# Recognition of Cas2 by an antibody Fv

The target is the CRISPR-associated endoribonuclease Cas2: MSVLVWIIYDISENKVRNKVAKACKQYGLIRVQKSVFLGRLESNRFDELGEKCLSLINEKTDSVYLFPFCQDDFRRIKVMGQGFDRKLVNDEILAEFF

The starting binder is an antibody Fv: VH: QVQLVQSGAEVKKPGASVKVSCKASGYTFTSYDMEWVRQAPRQGLEWMGEIDPKNGDTRLNQKFKDRVTMTRDTSTSTVYMELSSLRSEDTAVYYCARLDDLGSMAYWGQGTLVTVSS VL: DIVMTQTPLSLSVTPGQPASISCRSSQSPAGGAPEPFLYWYLHKPGQPPQLLIYEGSNRASGVPDRFSGSGSGTDFTLKISRVEAEDVGVYYCMQELEDSYTFGGGTKVEIK

Predicted complex (target, then binder):
């Protein structure tokens, strides 16, 4: 069983931030903003990524938010303002999720 | 503006040591790791290692592990790379580089030529 | 460690003509990611290296669109659609999968 995942983080140290970003990429997620990743994960992989992020961060200063969605709820996500960083992602890629 | 300014060219004899400095400005020094990369004449670029300037932790290319020491001084926003037991094949231009927010080496110092000759 | 092999070692190109540089890795630098951890740099004489392409095919900020990266698996290519005088230098591919950075041997591009 897979879920659509939206990951957002606020991590103070660059070294830790880069490690979390790399983990997200290696789990097959796509960066859509400097600190925002999207993708599809099997439920066990979603849990594994959460544990990986926890092991990397400083719990007193850092936060990682992993949001699981069904397709219907994901399509209803609203993005306003600048939105996604078009240097990182284009409409063709985003259309696979929305 | 991110700037990385390195120390000047050096001439050394085999067996000596060299210490190259890289002074950072235009950003919060302790928030980004610093990389060291060298290029020997007629050779490619070679990553030597990185330092976390916040705590001084390093991650070194195994090729250089026993000969390289990386340090920093947070009060002057400066990182240092020291290479010991120099050989003629260590003749190279040594660069410091900083990652951008996406993890790419996007900011580079001007380079420091180190010449090792007998 | 992943070994990066570039060909050719040098190119001599008539201005306005295309150039193509190959990079082969000993194993895929993707590591499960949708795009490989593969980069292209240009090292012009007297200047520090300049990032051209990140993660396989993405142009870095300010890089002209005549530069394009492509490839998958272990085979990657940098193309310059029309070589200009300012494109002279040594081009390097680089991988950053895992805990190390490995550069290719470089390809020198010159103008005829």
């Amino acid at each position: 069983m897979s879920v659509l995942v939206w990951i957002i983080y606020d991590i103070s140290e660059n070294k830790v931030r880069n490690k979390v970003a790399k983990a997200c990429k290696q789990y097959g997620l796509i960066r859509v903003q400097k600190s925002v990743f999207l993708g599809r994960l099997e439920s066990n992989r979603f849990d594994e990524l959460g544990e990986k992020c926890l092991s990397l961060i400083n719990e007193k200063t850092d936060s990682v938010y992993l949001f699981p969605f069904c397709q219907d709820d994901f399509r209803r996500i609203k993005v306003m303002g600048q939105g996604f960083d078009r240097k990182l992602v284009n409409d063709e890629i985003l259309a696979e999720f929305f | 503006q991110v700037q990385l300014v390195q120390s000047g060219a050096e001439v050394k004899k085999p067996g000596a040591s060299v210490k190259v400095s890289c002074k950072a400005s235009g950003y919060t020094f302790t928030s980004y790791d610093m990389e060291w990369v060298r290029q020997a004449p007629r050779q490619g670029l070679e990553w030597m290692g990185e330092i976390d300037p916040k705590n001084g932790d390093t991650r070194l290319n195994q090729k250089f592990k026993d000969r390289v020491t990386m340090t920093r001084d947070t009060s002057t926003s400066t990182v240092y790379m020291e290479l010991s037991s120099l050989r003629s094949e260590d003749t190279a231009v040594y660069y410091c580089a900083r990652l951008d927010d996406l993890g790419s080496m996007a900011y580079w110092g001007q380079g420091t030529l180190v010449t090792v000759s007998s | 460690d992943i070994v990066m092999t570039q060909t050719p070692l040098s190119l001599s190109v008539t201005p306005g003509q295309p150039a193509s540089i190959s990079c082969r890795s000993s194993q895929s630098p993707a590591g499960g990611a949708p795009e490989p951890f593969l980069y292209w740099y240009l090292h012009k004489p007297g200047q520090p290296p300049q990032l051209l392409i990140y993660e396989g095919s993405n142009r870095a900020s300010g890089v002209p669109d005549r530069f394009s990266g492509s490839g998958s698996g272990t085979d990657f290519t940098l193309k310059i659609s029309r070589v200009e005088a300012e494109d002279v230098g040594v081009y390097y591919c680089m991988q950053e999968l895992e805990d190390s950075y490995t550069f290719g041997g470089g390809t020198k591009v010159e103008i005829k």

The site is rich in lysine. In the starting complex, the heavy chain meets Cas2 at loop residue Glu13 and helical residues Asn14 and Lys15. The light chain covers Lys22, Lys25 and Gln26, also helical, and loop residue Gly28.

Binder residues carry H: or L: for the heavy or light chain, and target residues have no prefix. Numbering is sequential along each chain and follows no antibody scheme. Every structure and outcome here reflects a computed view of the interface, not a laboratory measurement. Each variant is made from, and compared with, the best design so far, called the reference.

## 1. H:Leu99Glu + L:Leu97Val

H:Leu99 in CDR-H3 grazes Asn18, and L:Leu97 in CDR-L3 grazes Lys22 and Gln26. Computationally, the binder carrying these changes binds less favorably than the reference. It has no reliable pose, so contacts cannot explain the loss. The starting design remains the reference.

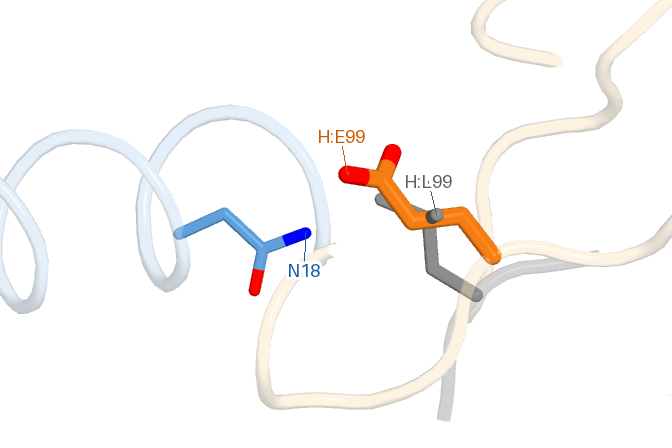
H:Leu99Glu is overlaid on the reference pose near Asn18, with the old side chain gray, the new one orange and the target blue. Each close-up shows one of several predicted models, with close polar atoms joined by dashes; the text follows the consensus of the predictions, so the two can differ.

## 2. H:Asp33Tyr + L:Phe37Leu

H:Asp33 in CDR-H1 lies against Lys15, while L:Phe37 in CDR-L1 spans Lys22, Lys25 and Gln26. The predicted effect is a looser hold, and the changes are dropped. The new placement is uncertain, but losing either an acid beside lysine or a broad aromatic surface could be costly.

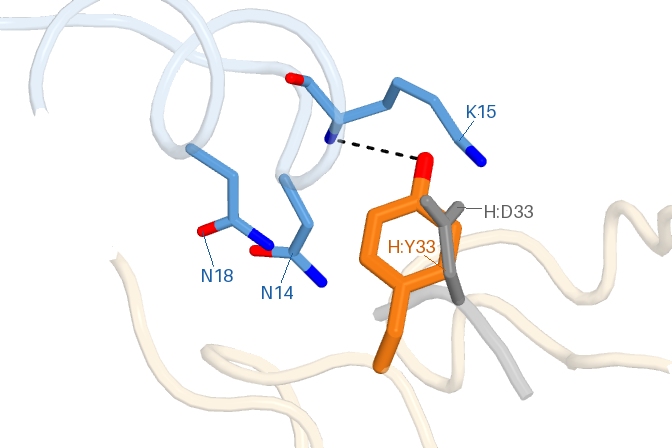
H:Asp33Tyr is shown with Asn14, Lys15 and Asn18.

## 3. H:Gly103Asp + L:Gly31Asp

These glycines, in CDR-H3 and CDR-L1, lightly touch Asn18 and Gln26 respectively. If the binder takes on both aspartates, its engagement will likely be impaired, so neither is kept. No dependable pose emerges. Even on a basic surface, a carboxylate may lack the room or partner it needs.

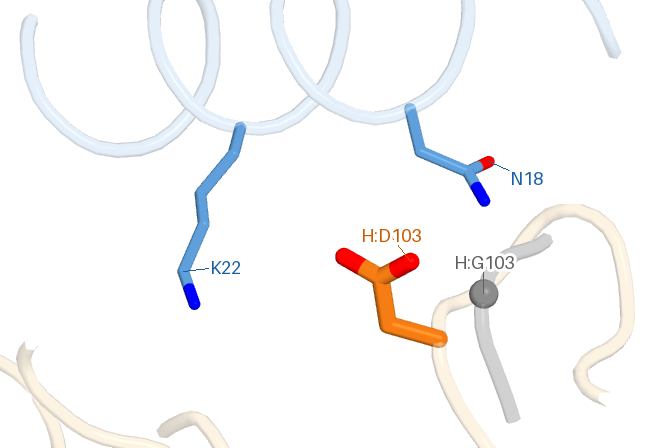
H:Gly103Asp is overlaid on the reference pose near Asn18 and Lys22.

## 4. L:Ala33His + L:Glu55Gln

L:Ala33 in CDR-L1 rests on Lys25, with which L:Glu55 in CDR-L2 forms a salt bridge. The pair of changes is predicted to disfavor binding and is set aside. The geometry is unresolved, though neutralizing the lysine's partner is a plausible cause, as is the bulk of histidine.

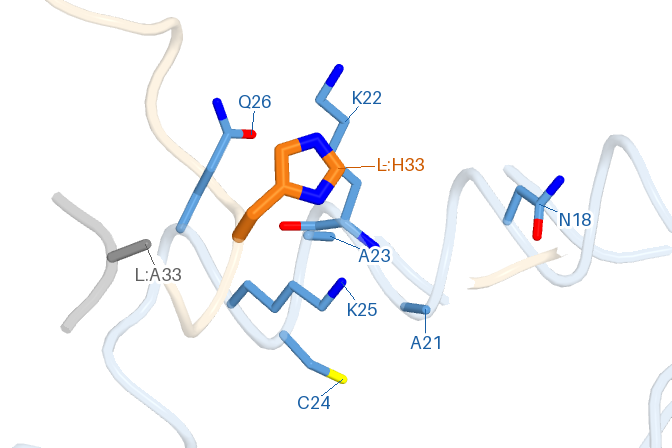
L:Ala33His is overlaid on the reference pose near Lys22, Lys25 and Gln26.

## 5. L:Gly31Glu + L:Glu98Asp

L:Gly31 brushes Gln26, and L:Glu98 in CDR-L3 has no persistent contact. Upon these changes, the complex is expected to form less readily, and the reference stands. No trustworthy pose shows why. An acid at L:31 again accompanies a loss, though never as the sole change.

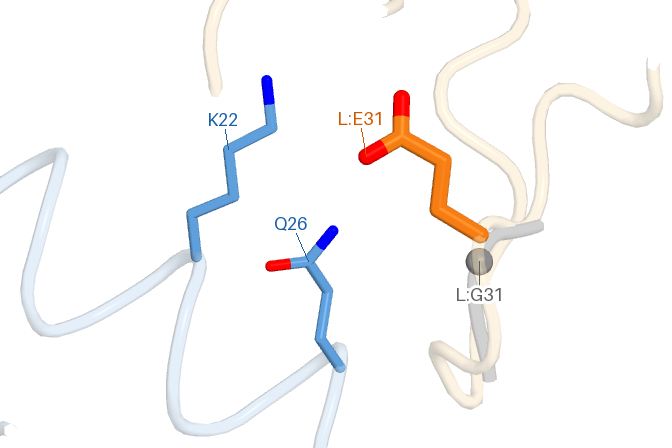
L:Gly31Glu is overlaid on the reference pose near Lys22 and Gln26.

## 6. L:Gly32Asn + L:Pro36Met

Within CDR-L1, L:Gly32 skims Lys25, Gln26 and Gly28, while L:Pro36 makes no lasting contact. The variant is predicted to be a far better binder and becomes the reference.

L:Met36 hydrogen-bonds through its backbone to Lys25 and packs against that lysine and strand residues Ile30 and Arg31. L:Asn32 only grazes Gly28. The binder shifts, so that H:Asp101 pairs with Arg17, L:Tyr39 bonds to Lys25, and L:Ala33 moves from Lys25 to Gly28. L:Pro34 loses its packing on Gly28, as does H:Lys54 on Glu13. Replacing proline probably frees the backbone and extends the loop's reach, although neither change is tested alone.

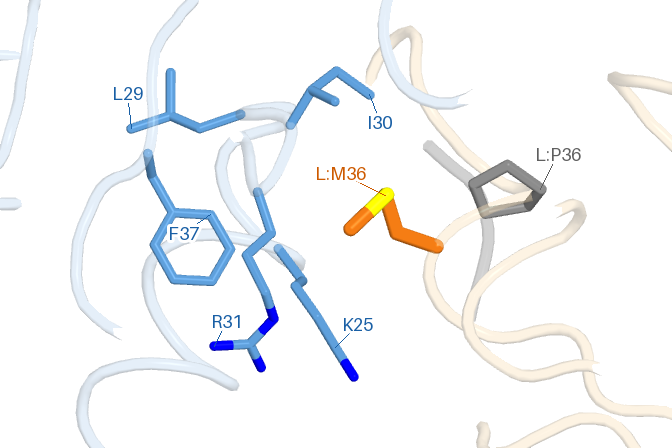
L:Pro36Met is shown near Lys25, Ile30 and Arg31, with the earlier binder overlaid on the variant's pose.

## 7. H:Asp33Gly + L:Ser57Phe

H:Asp33 now forms a salt bridge with Lys15, and L:Ser57 in CDR-L2 just reaches Leu88. Computationally, this variant binds less favorably than the reference and is discarded. L:Phe57 lies against Lys87 and Leu88, and H:Lys54 regains its packing on Glu13, but H:Gly33 has no stable contact. The added packing apparently fails to repay the lost charge pair.

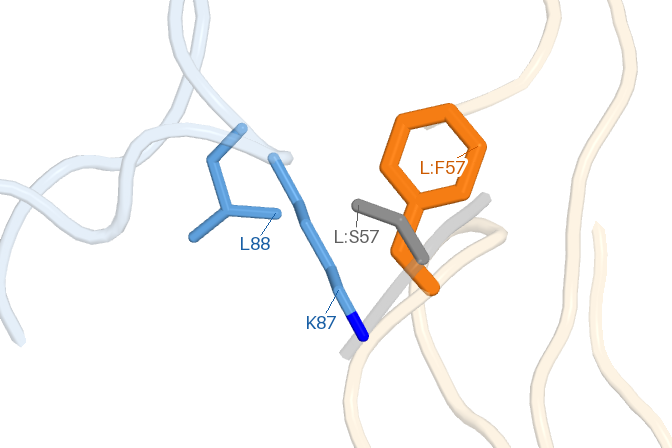
L:Ser57Phe is shown with Lys87 and Leu88.

## 8. H:Ser31Lys + H:Asp33Tyr + H:Asp101Glu + H:Gly103Lys

H:Asp33 and H:Asp101 pair with Lys15 and Arg17 respectively. H:Ser31 brushes Asn14 and Lys15, and H:Gly103 brushes Asn18. The modelled hold is far looser, leaving the reference in place. No pose is reliable, but adding lysines while removing an acid plausibly brings repulsion from this basic patch.

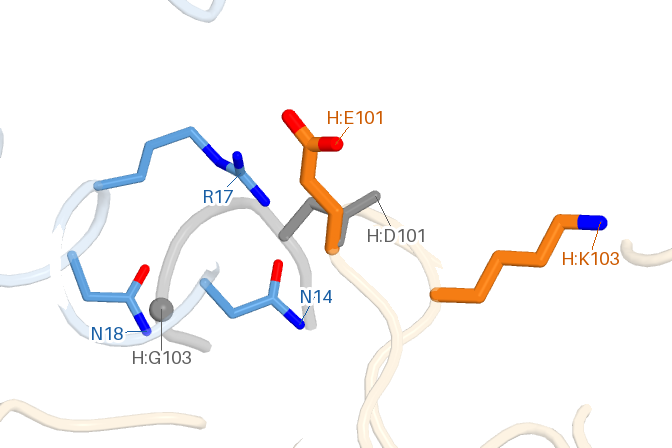
H:Asp101Glu + H:Gly103Lys is shown with Asn14, Arg17 and Asn18.

## 9. H:Asp52Asn + H:Leu99Ala + H:Leu102Gln + L:Tyr39Ala

H:Asp52 in CDR-H2 pairs with Lys15, H:Leu99 grazes Asn18, H:Leu102 rests on Arg31 and Lys34, and L:Tyr39 bonds to Lys25. With these changes, engagement will likely be greatly impaired, and none is retained. The variant cannot be placed with confidence. Giving up charge, nonpolar surface and a hydroxyl together may explain the loss.

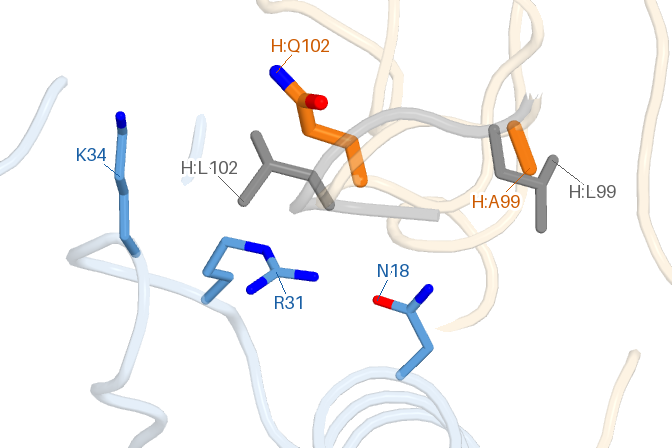
H:Leu102Gln + H:Leu99Ala is overlaid on the reference pose near Asn18, Arg31 and Lys34.

## 10. H:Lys54Tyr + H:Asp101His + H:Leu102Tyr + L:Glu55Asp

Salt bridges join H:Lys54 to Glu13, H:Asp101 to Arg17, and L:Glu55 to Lys25 and Arg31, while H:Leu102 lies on Arg31 and Lys34. The changes are predicted to strongly disfavor binding and are dropped. The pose is undetermined, so disrupted charge pairing is only a likely explanation. Even L:Asp55, though still acidic, has a shorter reach.

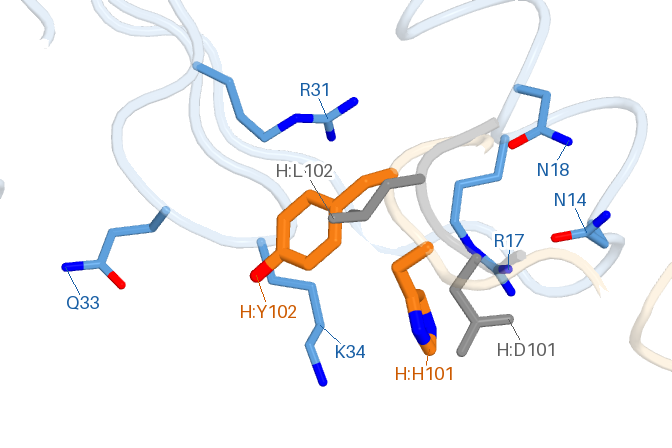
H:Asp101His + H:Leu102Tyr is shown with Arg17, Arg31, Lys34 and their neighbors.

## 11. H:Asn55Asp + L:Glu98Asp

Neither H:Asn55 in CDR-H2 nor L:Glu98 touches the target consistently. Upon these changes, the complex is expected to form about as readily, and the reference is unchanged. H:Asp55 merely grazes Lys15 and L:Asp98 stays unengaged, suggesting that peripheral charge adds little without a close partner.

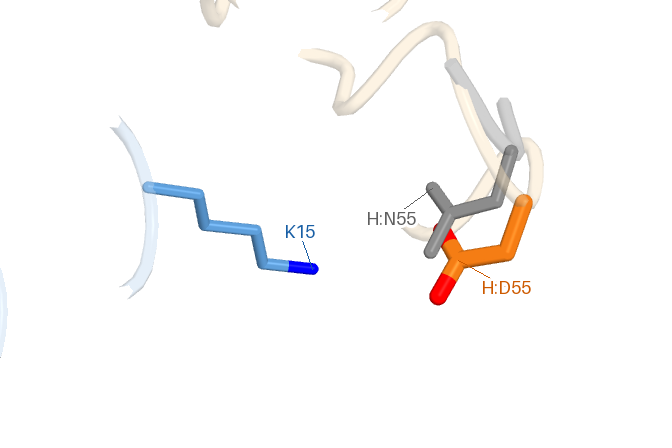
H:Asn55Asp is shown with Lys15.

## 12. H:Ser104Ile + L:Leu97Gly

In the current pose, H:Ser104 in CDR-H3 and L:Leu97 both lack lasting contacts. The variant is a better predicted binder and becomes the reference. The L:Gly97 backbone bonds to Lys22, and L:Glu98 gains a hydrogen bond to Gln26. Glycine may let CDR-L3 settle closer to the helix. H:Ile104 has no steady partner, but could contribute indirectly.

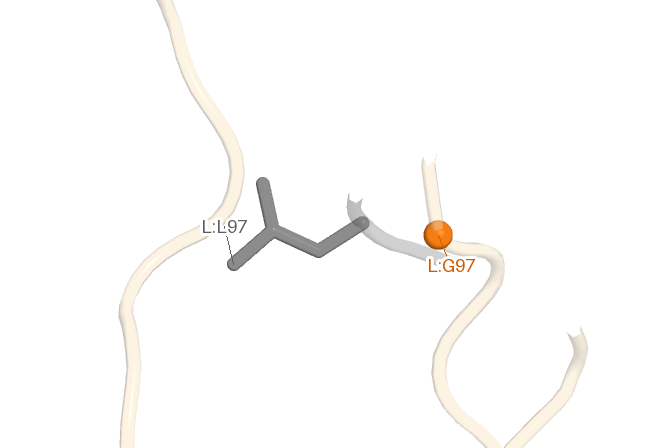
L:Leu97Gly is shown with no target residue near enough to draw.

## 13. H:Ser31Lys + H:Gly103Ile + L:Phe37Leu + L:Gly97Ser

H:Ser31 skims Asn14, and L:Phe37 covers Lys25 and Gln26. The backbones of H:Gly103 and L:Gly97 bond to Asn18 and Lys22 respectively. Computationally, the variant binds far less favorably and is not kept.

L:Ser97 preserves its backbone bond and H:Lys31 gains one to Asn14. However, H:Ile103 trades its bond for packing, and L:Leu37 loses Gln26. The pose shifts, parting H:Tyr32 from Asn14 and breaking the H:Asp52 bridge to Lys15. Bulk at H:103 and the missing aromatic ring are plausible causes.

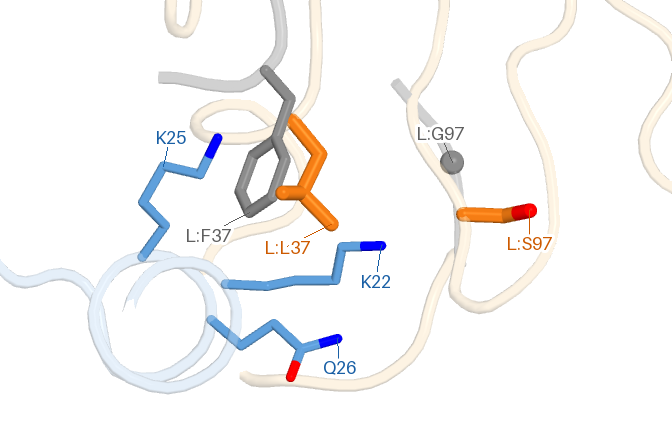
L:Phe37Leu + L:Gly97Ser is shown with Lys22, Lys25 and Gln26.

## 14. H:Ser31Tyr + H:Tyr32Asn + H:Asp101Glu + H:Gly103Trp

H:Ser31 brushes Asn14, and H:Tyr32 packs against it. H:Asp101 and H:Gly103 make backbone bonds to Arg17 and Asn18 respectively. The predicted hold is much looser, so the reference stays.

H:Tyr31 still only brushes Asn14, H:Asn32 disengages, and H:Glu101 turns to Lys34. H:Trp103 lies on Arg17 and Asn18, while the H:Asp52 bridge to Lys15 disappears. Extra bulk seems a poor substitute for well-placed polar bonds.

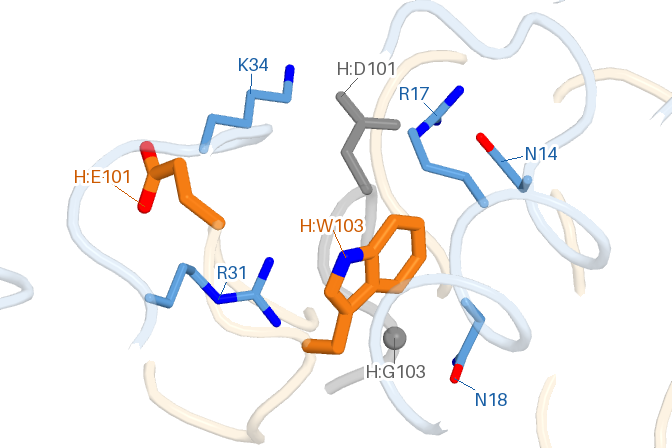
H:Gly103Trp + H:Asp101Glu is shown with Arg17, Asn18, Lys34 and their neighbors.

## 15. L:Ala33Ser + L:Glu55Gln

L:Ala33 sits against Gly28, and L:Glu55 bridges Lys25 and Arg31. In the model, these changes strongly disfavor binding, and both are rejected. L:Gln55 only grazes Lys25 and Ile30, and L:Ser33 skims Lys25 through Gly28. The binder moves, losing its heavy-chain salt bridges to Glu13 and Lys15. As in variant 4, the charge at L:55 looks important, but L:33 changes in both.

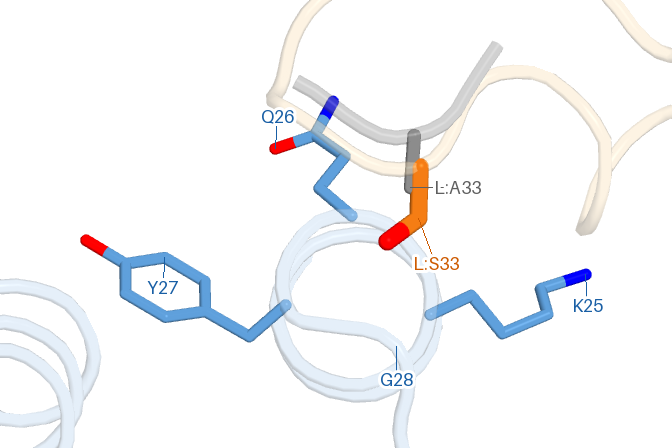
L:Ala33Ser is shown near Lys25 through Gly28, with the earlier binder overlaid on the variant's pose.

## 16. H:Asp100Asn + L:Ala30Pro + L:Gly31Ser + L:Glu35Ala

The original contacts are all faint: H:Asp100 with Asn14 and Asn18, L:Ala30 with Lys25 and Gln26, L:Gly31 with Gln26, and L:Glu35 with Ile30. Upon these changes, the complex is predicted to form more readily, making this the reference.

L:Ser31 bonds to the Lys25 backbone and packs against Gln26, although L:Glu98 loses its bond there. The other new residues make little or no contact. A small hydroxyl side chain may suit this spot better than the earlier acids, but the gain belongs to the whole set.

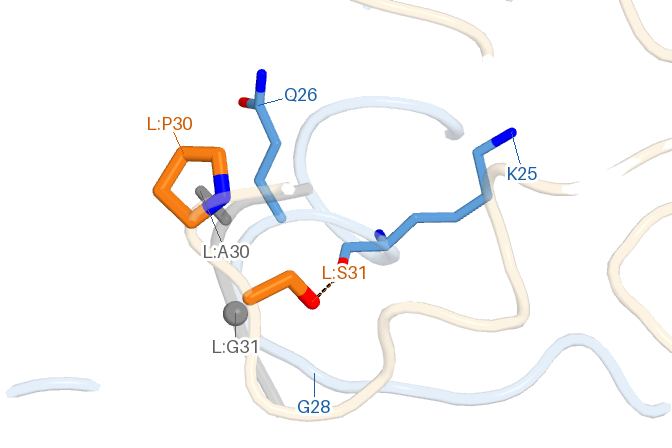
L:Gly31Ser + L:Ala30Pro is shown with Lys25, Gln26 and Gly28.

## 17. L:Phe37Gln + L:Glu55Gln

L:Phe37 rests on Lys25 and Gln26, and L:Glu55 pairs with Lys25 and Arg31. If both become glutamine, engagement will likely be severely impaired, so the reference is retained.

L:Gln37 scarcely reaches Gln26. L:Gln55 packs against Lys25 and Ile30 and bonds to the Leu29 and Arg31 backbones. The shifted pose offers further hydrogen bonds but forfeits salt bridges to Lys15 and Arg17. Neutral bonds apparently cannot replace the combined charge pairing and aromatic packing.

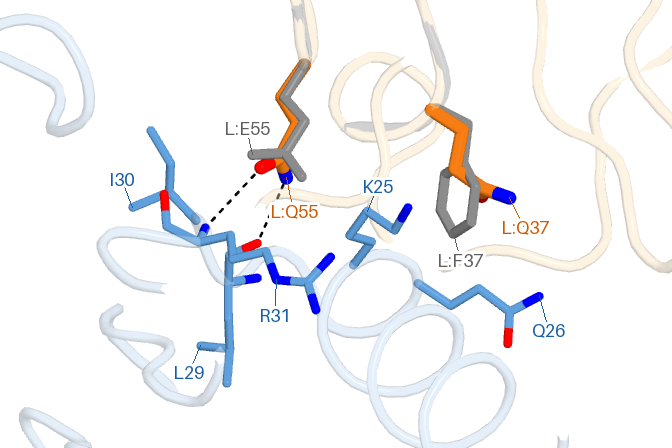
L:Glu55Gln + L:Phe37Gln is shown near Lys25, Gln26 and Arg31, with the earlier binder overlaid on the variant's pose.

## 18. H:Ser31Asp + H:Asn100Asp + L:Asn32Gly + L:Met36Gln

The H:Ser31 backbone bonds to Asn14, H:Asn100 grazes Asn18, and L:Asn32 grazes Gly28. L:Met36 engages Lys25, Ile30 and Arg31. The variant is predicted to bind about as well as the reference, which stays.

L:Gln36 keeps the backbone bond to Lys25 and the packing on Lys25 and Ile30. H:Asp31 loses the Asn14 bond, L:Glu98 regains Gln26, and the restored H:Asp100 and L:Gly32 touch only lightly. Unless these effects mask one another, the gain in variant 6 probably owes more to replacing proline with a long, flexible residue than to methionine specifically.

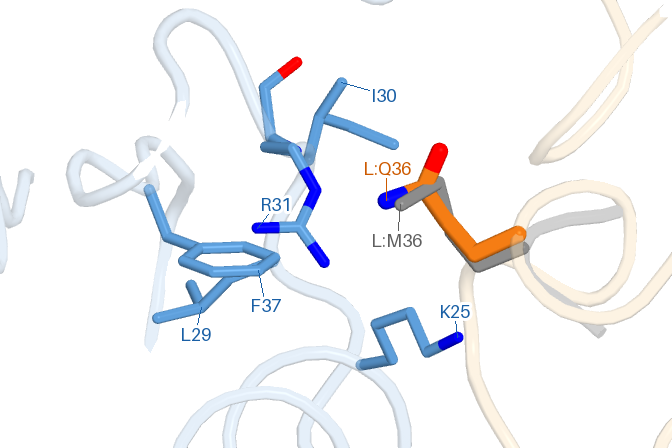
L:Met36Gln is shown with Lys25, Ile30, Arg31 and their neighbors.

## The resulting design and what Cas2 asks of a binder

The best design is variant 16, predicted to bind far better than the start: VH: QVQLVQSGAEVKKPGASVKVSCKASGYTFTSYDMEWVRQAPRQGLEWMGEIDPKNGDTRLNQKFKDRVTMTRDTSTSTVYMELSSLRSEDTAVYYCARLNDLGIMAYWGQGTLVTVSS VL: DIVMTQTPLSLSVTPGQPASISCRSSQSPPSNAPAMFLYWYLHKPGQPPQLLIYEGSNRASGVPDRFSGSGSGTDFTLKISRVEAEDVGVYYCMQEGEDSYTFGGGTKVEIK

It carries H:Asp100Asn + H:Ser104Ile + L:Ala30Pro + L:Gly31Ser + L:Gly32Asn + L:Glu35Ala + L:Pro36Met + L:Leu97Gly, and its interface is modelled with confidence.

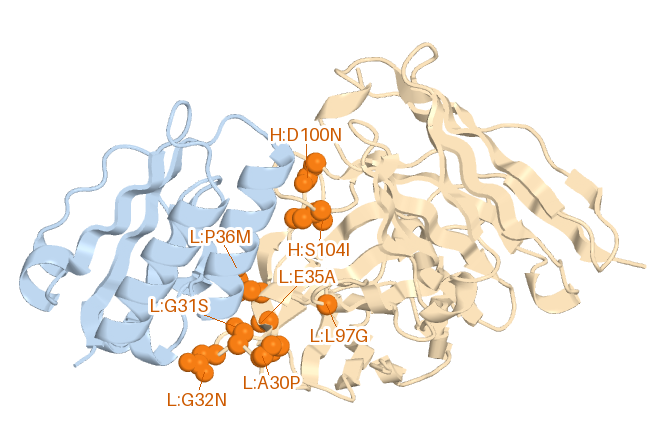
The final complex shows Cas2 in pale blue and the binder in pale orange, with side chains that differ from the start as orange spheres.

The predictions favor precisely placed charges: L:Glu55 against Lys25 and Arg31, L:Glu96 against Lys22 and Lys25, H:Asp52 against Lys15, H:Asp101 against Arg17, and H:Lys54 against Glu13. Lys25 is the hub, also held by aromatic L:Phe37 and L:Tyr39, small polar L:Ser31, and methionine or glutamine at L:36. H:Tyr32 covers Asn14, and nonpolar H:Leu102 lies on Arg31 and Lys34. Glycine is favored at H:103 and L:97, where the backbone bonds to Asn18 and Lys22.

The predictions disfavor variants that neutralize paired acids, remove the L:Phe37 ring, enlarge H:103 or put an acid at L:31. Added positive charge also looks unpromising on a surface where H:Arg59 already sits close to Lys22. Because every variant combines changes, these preferences for single positions remain inferences.